Engineer: The target is a DUF3316 domain-containing protein from Vibrio.
Target sequence: MKKVTTTLLASAGLIFASTSWAALQTPPPNYTFTTKHYSKTTELYGSQQAAYDAGVVLLANLQAASPQELKAKFNVIAYDPTETNSIELKDGAEISTKVIIDEQGDTRYQGVVKVGYQYLKRDENS
Starting binder sequence: NEEEELSPEQMQARAQRMIELFQEMMAIVRELEEDFEDDERFLALQDELFNLAKTDPSPEKAEELHRKLKEVISQ

The predicted pose of the binder on its target:
């Protein structure tokens, strides 16, 4: 077992909009919105700021990804172009840090990126 | 003087700048990848960009990488 056992202390998070404020939309006929979540941690760093910065780069990578790349990263099952092309990040991505005490007793920091995403899923003869 | 504790607004601005730099550099690399395929400096910067999250990123590193990339692609 290689994981460091630690007291988990979540620090204040930053919230990011993926796009400007938009009105709620309704799905096209025969489709339903599906909402899911994604979470990823960074490497360990000696400072909280470095951990936040690493989280920012991870989020920037997701924001730069095409719908096809997001389909693969999120393991979305999509059969038609409408479903695939609809994959997008939701507003309100969060970057925070947690504190980890390593085996040597040193304080280290890890970034945590949490983001929601949504996509259209075709209704099947409903 | 002390622990430069950034305010939430300052943290947001710092993050936004890093995102902007990253997005611009990614666009440059993707657009010019073929044109600079044999340029060793371009390839090294591309690799550094793709691995930025794994190498202790900072706004200063991002700014420097951006400047170097712009320099390599200019004649």
């Amino acid at each position: 077992m290689k994981k460091v056992t630690t007291t988990l202390l979540a620090s204040a998070g930053l919230i990011f909009a993926s796009t400007s404020w938009a009105a709620l939309q309704t799905p096209p006929p025969n489709y339903t919105f599906t909402t899911k979540h994604y979470s990823k941690t960074t490497e360990l760093y000696g400072s909280q700021q470095a951990a936040y910065d690493a989280g920012v780069v991870l989020l920037a990578n997701l924001q730069a990804a095409s719908p096809q790349e997001l389909k693969a990263k999120f393991n979305v099952i999509a059969y038609d172009p409408t479903e695939t092309n609809s994959i997008e990040l939701k507003d309100g991505a969060e970057i925070s840090t947690k504190v980890i005490i390593d085996e040597q007793g040193d304080t280290r920091y890890q970034g945590v990126v949490k983001v929601g995403y949504q996509y259209l899923k075709r209704d099947e003869n409903s | 003087n002390e622990e430069e504790e950034l305010s939430p607004e300052q943290m947001q601005a710092r993050a936004q700048r890093m995102i902007e730099l990253f997005q611009e550099m990614m666009a440059i690399v993707r657009e010019l990848e073929e044109d600079f395929e044999d340029d060793e400096r371009f390839l090294a910067l591309q690799d550094e960009l793709f691995n930025l999250a794994k190498t202790d990123p900072s706004p200063e590193k991002a700014e420097e990488l951006h400047r170097k990339l712009k320099e390599v692609i200019s004649q």
Every structure and every binding outcome discussed here is computed, not measured. The first trial joins three binder substitutions, Pro8Phe/Ala15Ser/Leu52Ser. What do they do to the binder's affinity for the target?

Analyst: In the starting design, Pro8 in helix 1 only grazes the target's Leu14. Ala15, also in helix 1, lies against Phe16 and Val56 of the target, and Leu52 in helix 2 rests on its Val57. The combination is predicted to lower affinity by a large margin, so the starting design remains the parent. The predictions no longer settle on a convincing arrangement of the two chains. Swapping greasy Leu52 for polar serine probably suits apolar Val57 poorly, but the trial can't separate the three changes.

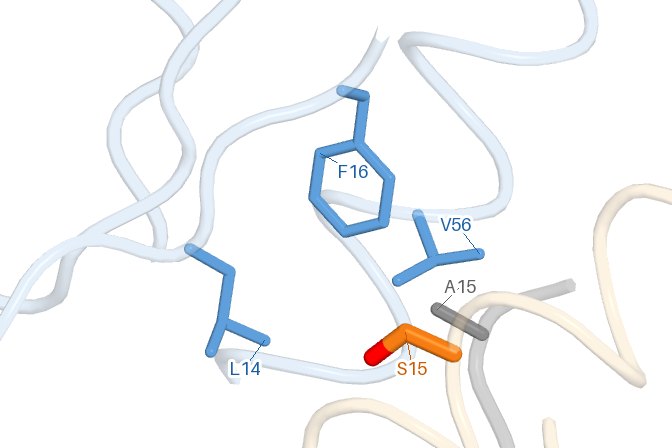
Close-up of Ala15Ser, with the old side chain in gray, the new one in orange and the target's Leu14, Phe16 and Val56 in blue. Dashes in these pictures mark polar contacts in a single prediction; only those that persist from model to model count as bonds in the text.

Engineer: Next is Phe22Tyr/Gln23Ile/Thr55Asp. How would this version's affinity compare with the parent's?

Analyst: Phe22 in helix 1 sits against the target's Val57, Ala60 and Asn61. Its neighbor Gln23 brushes Gln63, while Thr55, in a loop, has no steady target contact. The predicted affinity is higher than the parent's, so all three substitutions carry forward. Tyr22 keeps its predecessor's contacts and adds a hydrogen bond to Asn61. Ile23 lightly touches Ala60, Gln63 and Ala64, and Asp55 still reaches nothing. Elsewhere, the binder's Met26 gains Ala64, while Ala53 loses Leu58 and Pro57 loses Tyr45. The new hydrogen bond may help, but this trial alone can't assign the credit.

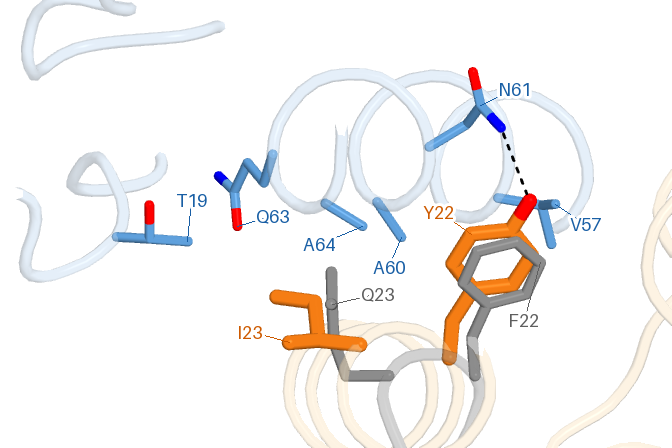
Close-up of Phe22Tyr and Gln23Ile near the target's Thr19, Val57, Ala60, Asn61, Gln63 and Ala64.

Engineer: From that new parent, explain how Met11Trp changes binding.

Analyst: Met11, in helix 1, rests on the target's Tyr52. The substitution is predicted to erode binding, and the parent stays. Trp11 covers Tyr52 and also Gln49, yet the binder's Gln12 loses its hydrogen bond to the backbone of Ile15, and Ala15 loses Phe16. The likely reason is tryptophan's size: its own contacts come at its neighbors' expense.

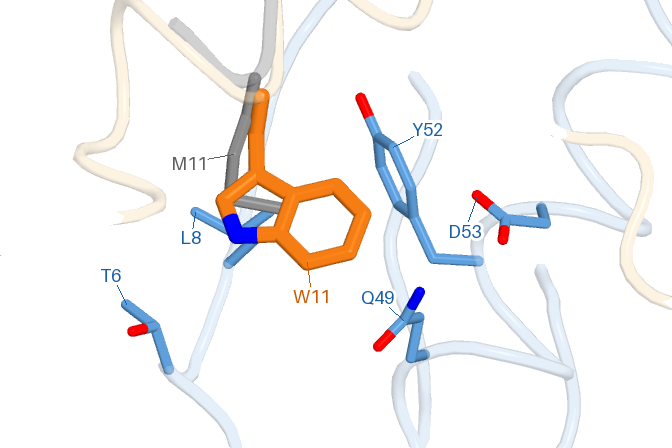
Close-up of Met11Trp, the old binder laid onto the new pose, with the target's Thr6, Leu8, Gln49, Tyr52 and Asp53.

Engineer: Now Gln12Thr/Gln16Asn/Ile19Trp. Is binding enhanced?

Analyst: All three positions are in helix 1. Gln12 lies against the target's Leu14, and its side chain hydrogen-bonds to the backbone of Ile15. Gln16 skims Phe16, and Ile19 nestles among Phe16, Val56 and Ala60. Binding is predicted to be strongly diminished, so none of these changes is kept. No trustworthy complex emerges from the modelling. Threonine is shorter than glutamine and tryptophan much bulkier than isoleucine, so either could disturb the fit, but their effects can't be told apart here.

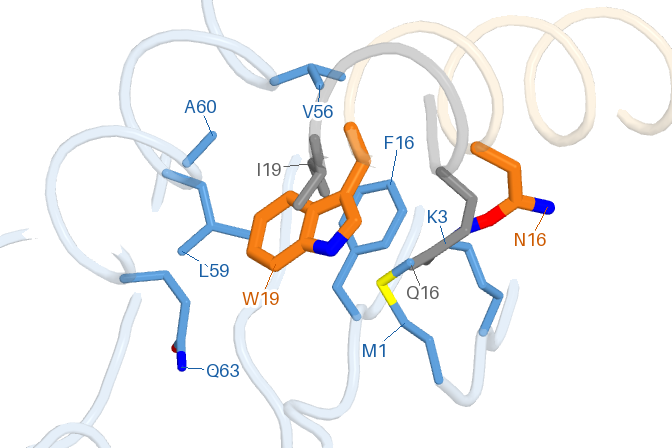
Close-up of Ile19Trp and Gln16Asn near the target's Met1, Lys3, Phe16, Val56, Leu59, Ala60 and Gln63.

Engineer: If Arg30Asp goes into the binder, is the complex more or less stable?

Analyst: Arg30, in helix 1, makes a salt bridge with the target's Glu69, and its side chain hydrogen-bonds to the backbone of Ala64. With aspartate, the complex is predicted to be less stable, and the parent is unchanged. Asp30 has no steady target contact. Charge offers a simple explanation: aspartate is negative, like Glu69, so attraction gives way to repulsion.

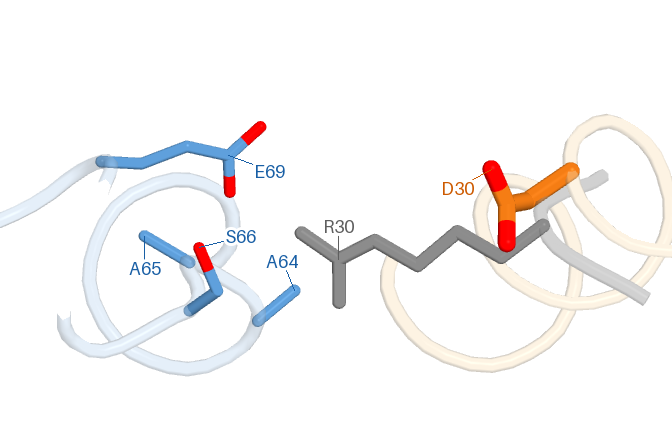
Close-up of Arg30Asp near the target's Ala64, Ala65, Ser66 and Glu69.

Engineer: What does Lys54Met do to affinity?

Analyst: Lys54, in helix 2, just reaches the target's Tyr45. The substitution is predicted to lower affinity, so lysine stays. Met54 has no steady contact with the target. Losing that light touch on Tyr45 may contribute, though it is a small change to carry the whole result.

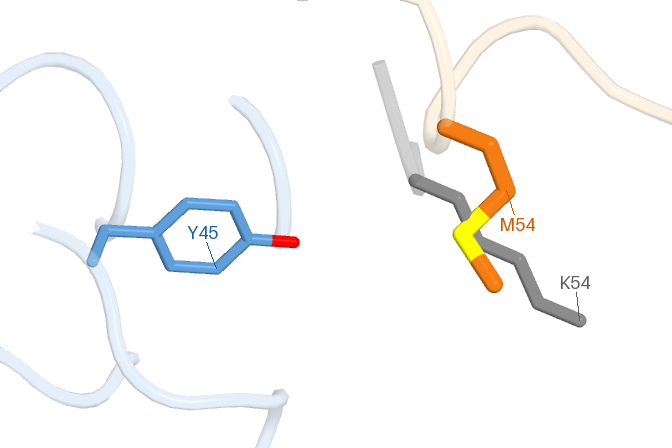
Close-up of Lys54Met near the target's Tyr45.

Engineer: Imagine the parent with only Met18Tyr. How would its affinity compare?

Analyst: Met18 is in helix 1, against the target's Asp53 and Val56. The variant's predicted affinity is far lower, and the parent holds its place. The model finds no dependable pose for it. Tyrosine's rigid ring is probably harder to accommodate here than methionine's flexible chain.

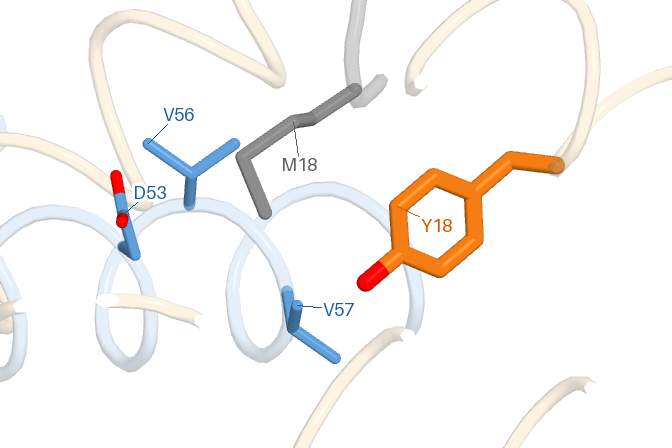
Close-up of Met18Tyr, the variant laid onto the earlier design's pose, with the target's Asp53, Val56 and Val57.

Engineer: And Ala53Met?

Analyst: Ala53, in helix 2, lies against the target's Ala54 and Val57, and its backbone hydrogen-bonds to Tyr45. Methionine is predicted to erode binding, so alanine remains. Met53 keeps Val57 but loses Ala54 and the hydrogen bond. Other binder residues shift too: Ile19 gains Leu59 and Ile23 settles on Ala60, while Ala15 loses Val56 and Tyr22 loses Ala60 and Asn61. The added bulk probably disturbs a close fit.

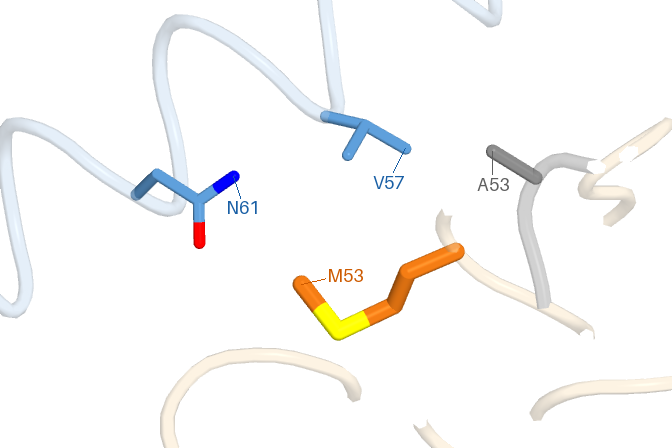
Close-up of Ala53Met, the old binder laid onto the new pose, with the target's Val57 and Asn61.

Engineer: Is binding enhanced by Glu31Ala/Lys54Tyr/Lys70Arg?

Analyst: Glu31 in helix 1 and Lys70 in helix 3 have no steady target contact, and Lys54 touches Tyr45 only lightly. Binding is predicted to be essentially unaltered, so the parent stays as it is. Tyr54 still meets Tyr45 lightly and also reaches Glu43, while Ala31 and Arg70 remain clear of the target. Unlike methionine, tyrosine keeps the touch on Tyr45, which may be why this set costs nothing.

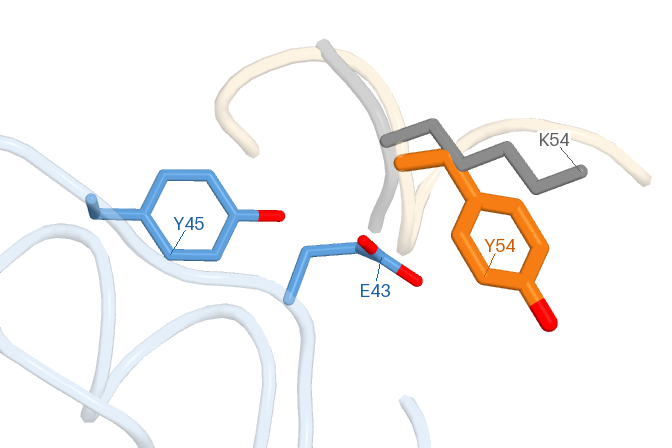
Close-up of Lys54Tyr near the target's Glu43 and Tyr45.

Engineer: With Leu6Gln/Arg14Glu/Arg30Phe, is the complex more or less stable?

Analyst: Leu6, in a loop, glances off the target's Gln49. Arg14, in helix 1, lies on Gln49 and forms a salt bridge with Asp53, while Arg30 holds Glu69 and the backbone of Ala64. The complex is predicted to be much less stable, and the parent stands. The modelling gives no pose worth trusting. The set removes both arginine charges and places a negative glutamate near Asp53, a plausible cause, though the shares can't be divided.

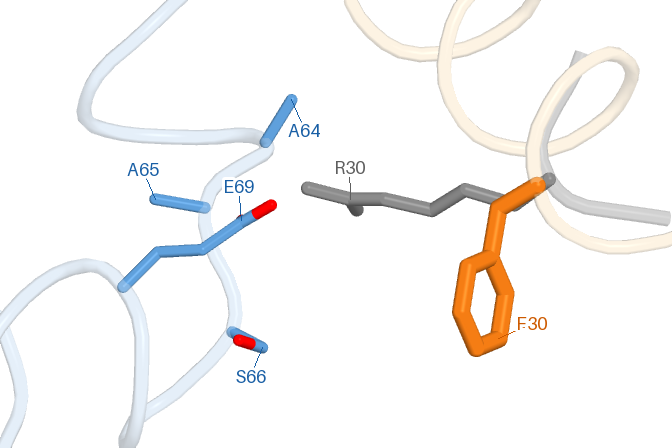
Close-up of Arg30Phe, the variant laid onto the earlier design's pose, with the target's Ala64, Ala65, Ser66 and Glu69.

Engineer: What does Asp56Ser do to affinity?

Analyst: Asp56, in the loop after helix 2, makes slight contact with the target's Tyr45 and Ala50. Nothing meaningful is predicted to change, so aspartate stays by default. Ser56 makes the same slight contacts, which suggests that the negative charge matters little here.

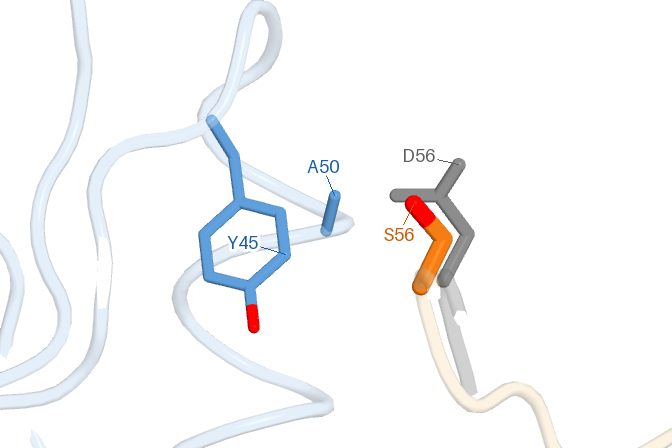
Close-up of Asp56Ser near the target's Tyr45 and Ala50.

Engineer: How would a version with only Ala15Ile compare?

Analyst: Ala15 lies against the target's Phe16 and Val56. Predicted affinity is far lower than the parent's, so alanine is retained. The chains no longer dock in any reliable way. Isoleucine is just as apolar but larger, so lack of room is the likelier problem.

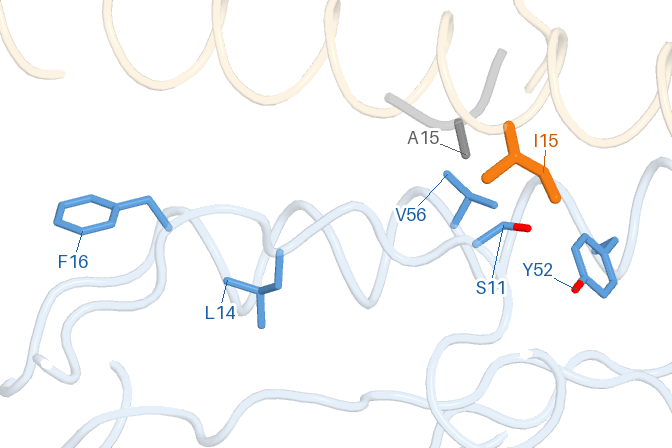
Close-up of Ala15Ile near the target's Ser11, Leu14, Phe16, Tyr52 and Val56.

Engineer: Back to helix 2: how does Ala53Ile change binding?

Analyst: The parent's Ala53 has its backbone hydrogen bond to Tyr45 and its contacts with Ala54 and Val57. Isoleucine is predicted to weaken binding, and the parent is kept. Ile53 retains the hydrogen bond and Ala54 but loses Val57. Methionine lost a different set of contacts, so the shared feature is size: both are bulkier than alanine.

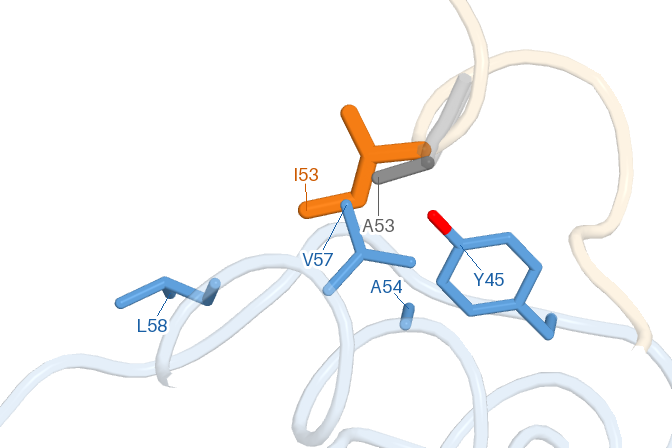
Close-up of Ala53Ile near the target's Tyr45, Ala54, Val57 and Leu58.

Engineer: Is binding enhanced by Asp55Thr, which restores the starting residue?

Analyst: Asp55, in its loop, has no steady target contact. Binding is predicted to stay essentially the same, and Asp55 remains. Thr55 doesn't engage the target either, in keeping with a position that has little direct role.

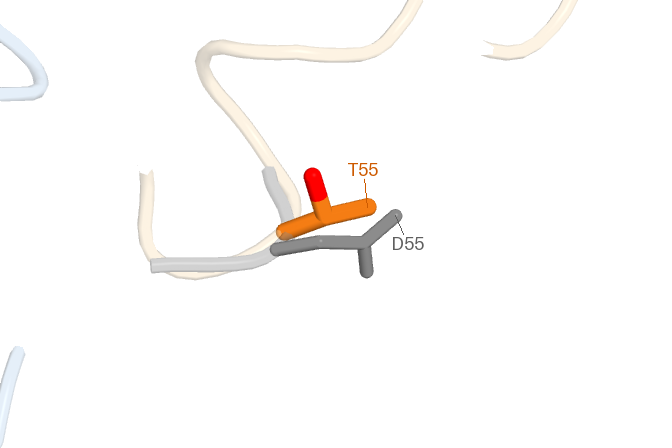
Close-up of Asp55Thr, with no target residue close enough to be drawn.

Engineer: And Tyr22Phe, another reversal: more stable or less?

Analyst: Tyr22 lies on the target's Val57, Ala60 and Asn61, and hydrogen-bonds to Asn61. The complex is predicted to be about equally stable, so tyrosine stays. Phe22 keeps all three neighbors and loses only the hydrogen bond. The aromatic ring therefore seems to matter more than the hydroxyl.

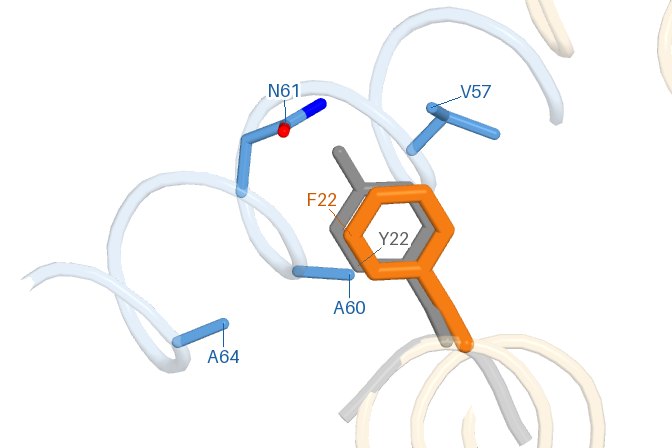
Close-up of Tyr22Phe near the target's Val57, Ala60, Asn61 and Ala64.

Engineer: What does Ala62Leu do to affinity?

Analyst: Ala62 is in helix 3, with no steady target contact. Leucine is predicted to raise affinity, so it joins the parent. Leu62 doesn't touch the target steadily either, so the contacts leave the gain unexplained.

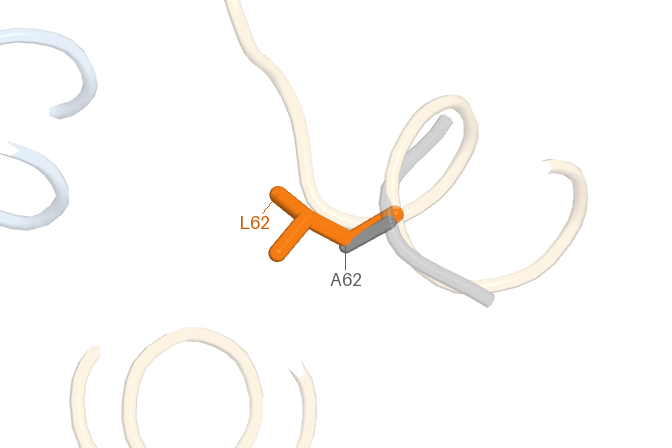
Close-up of Ala62Leu, with no target residue close enough to be drawn.

Engineer: Which design stands as the overall best?

Analyst: The one carrying Phe22Tyr/Gln23Ile/Thr55Asp and Ala62Leu. Its predicted affinity is far higher than the starting design's, and its modelled interface is confident.
Final binder sequence: NEEEELSPEQMQARAQRMIELYIEMMAIVRELEEDFEDDERFLALQDELFNLAKDDPSPEKLEELHRKLKEVISQ

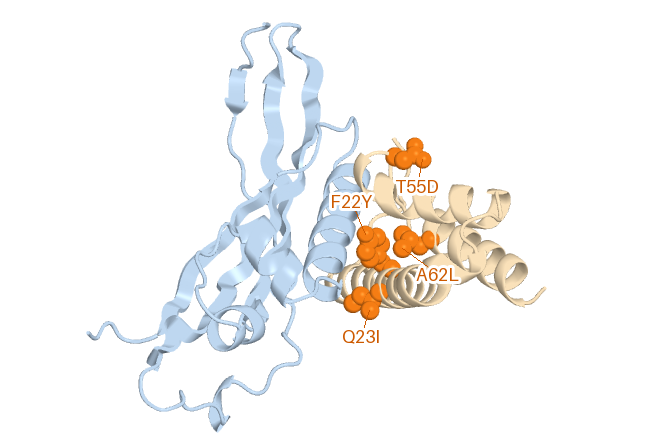
The whole final complex, target in pale blue and binder in pale orange, with side chains that differ from the start shown as orange spheres.

Engineer: So what does this target want from a binder?

Analyst: The predictions favor a helix 1 that presents a mostly apolar face with charged or polar residues around it. Met11, Met18 and Ile19 cover the target's helical surface, with Ile19 also reaching Phe16. Met11 is preferred to tryptophan and Met18 to tyrosine; tryptophan at 19 failed only in company, so its own effect is open. Position 22 wants an aromatic ring, with or without the hydroxyl.

Ala15 and Ala53 should stay small: isoleucine fails at both, and methionine also fails at 53. Leu52 supplies grease for Val57, though serine there was tried only within a group.

Arg30 should keep its positive charge for Glu69. Arg14 plausibly does the same for Asp53, and Gln12 offers a hydrogen bond to the backbone of Ile15, but neither was tested alone.

At 54, lysine is favored over methionine, and tyrosine looks tolerable. Positions 55 and 56 accept the swaps tried. Ile23 may account for some of the earlier gain, since reversing either of its partners alone costs nothing, but it was never isolated. Leu62 is a reminder that a predicted gain can come from a residue that never touches the target.

What to avoid, then, is bulk at the two alanines, large rings at 11 and 18, and negative charge facing Glu69.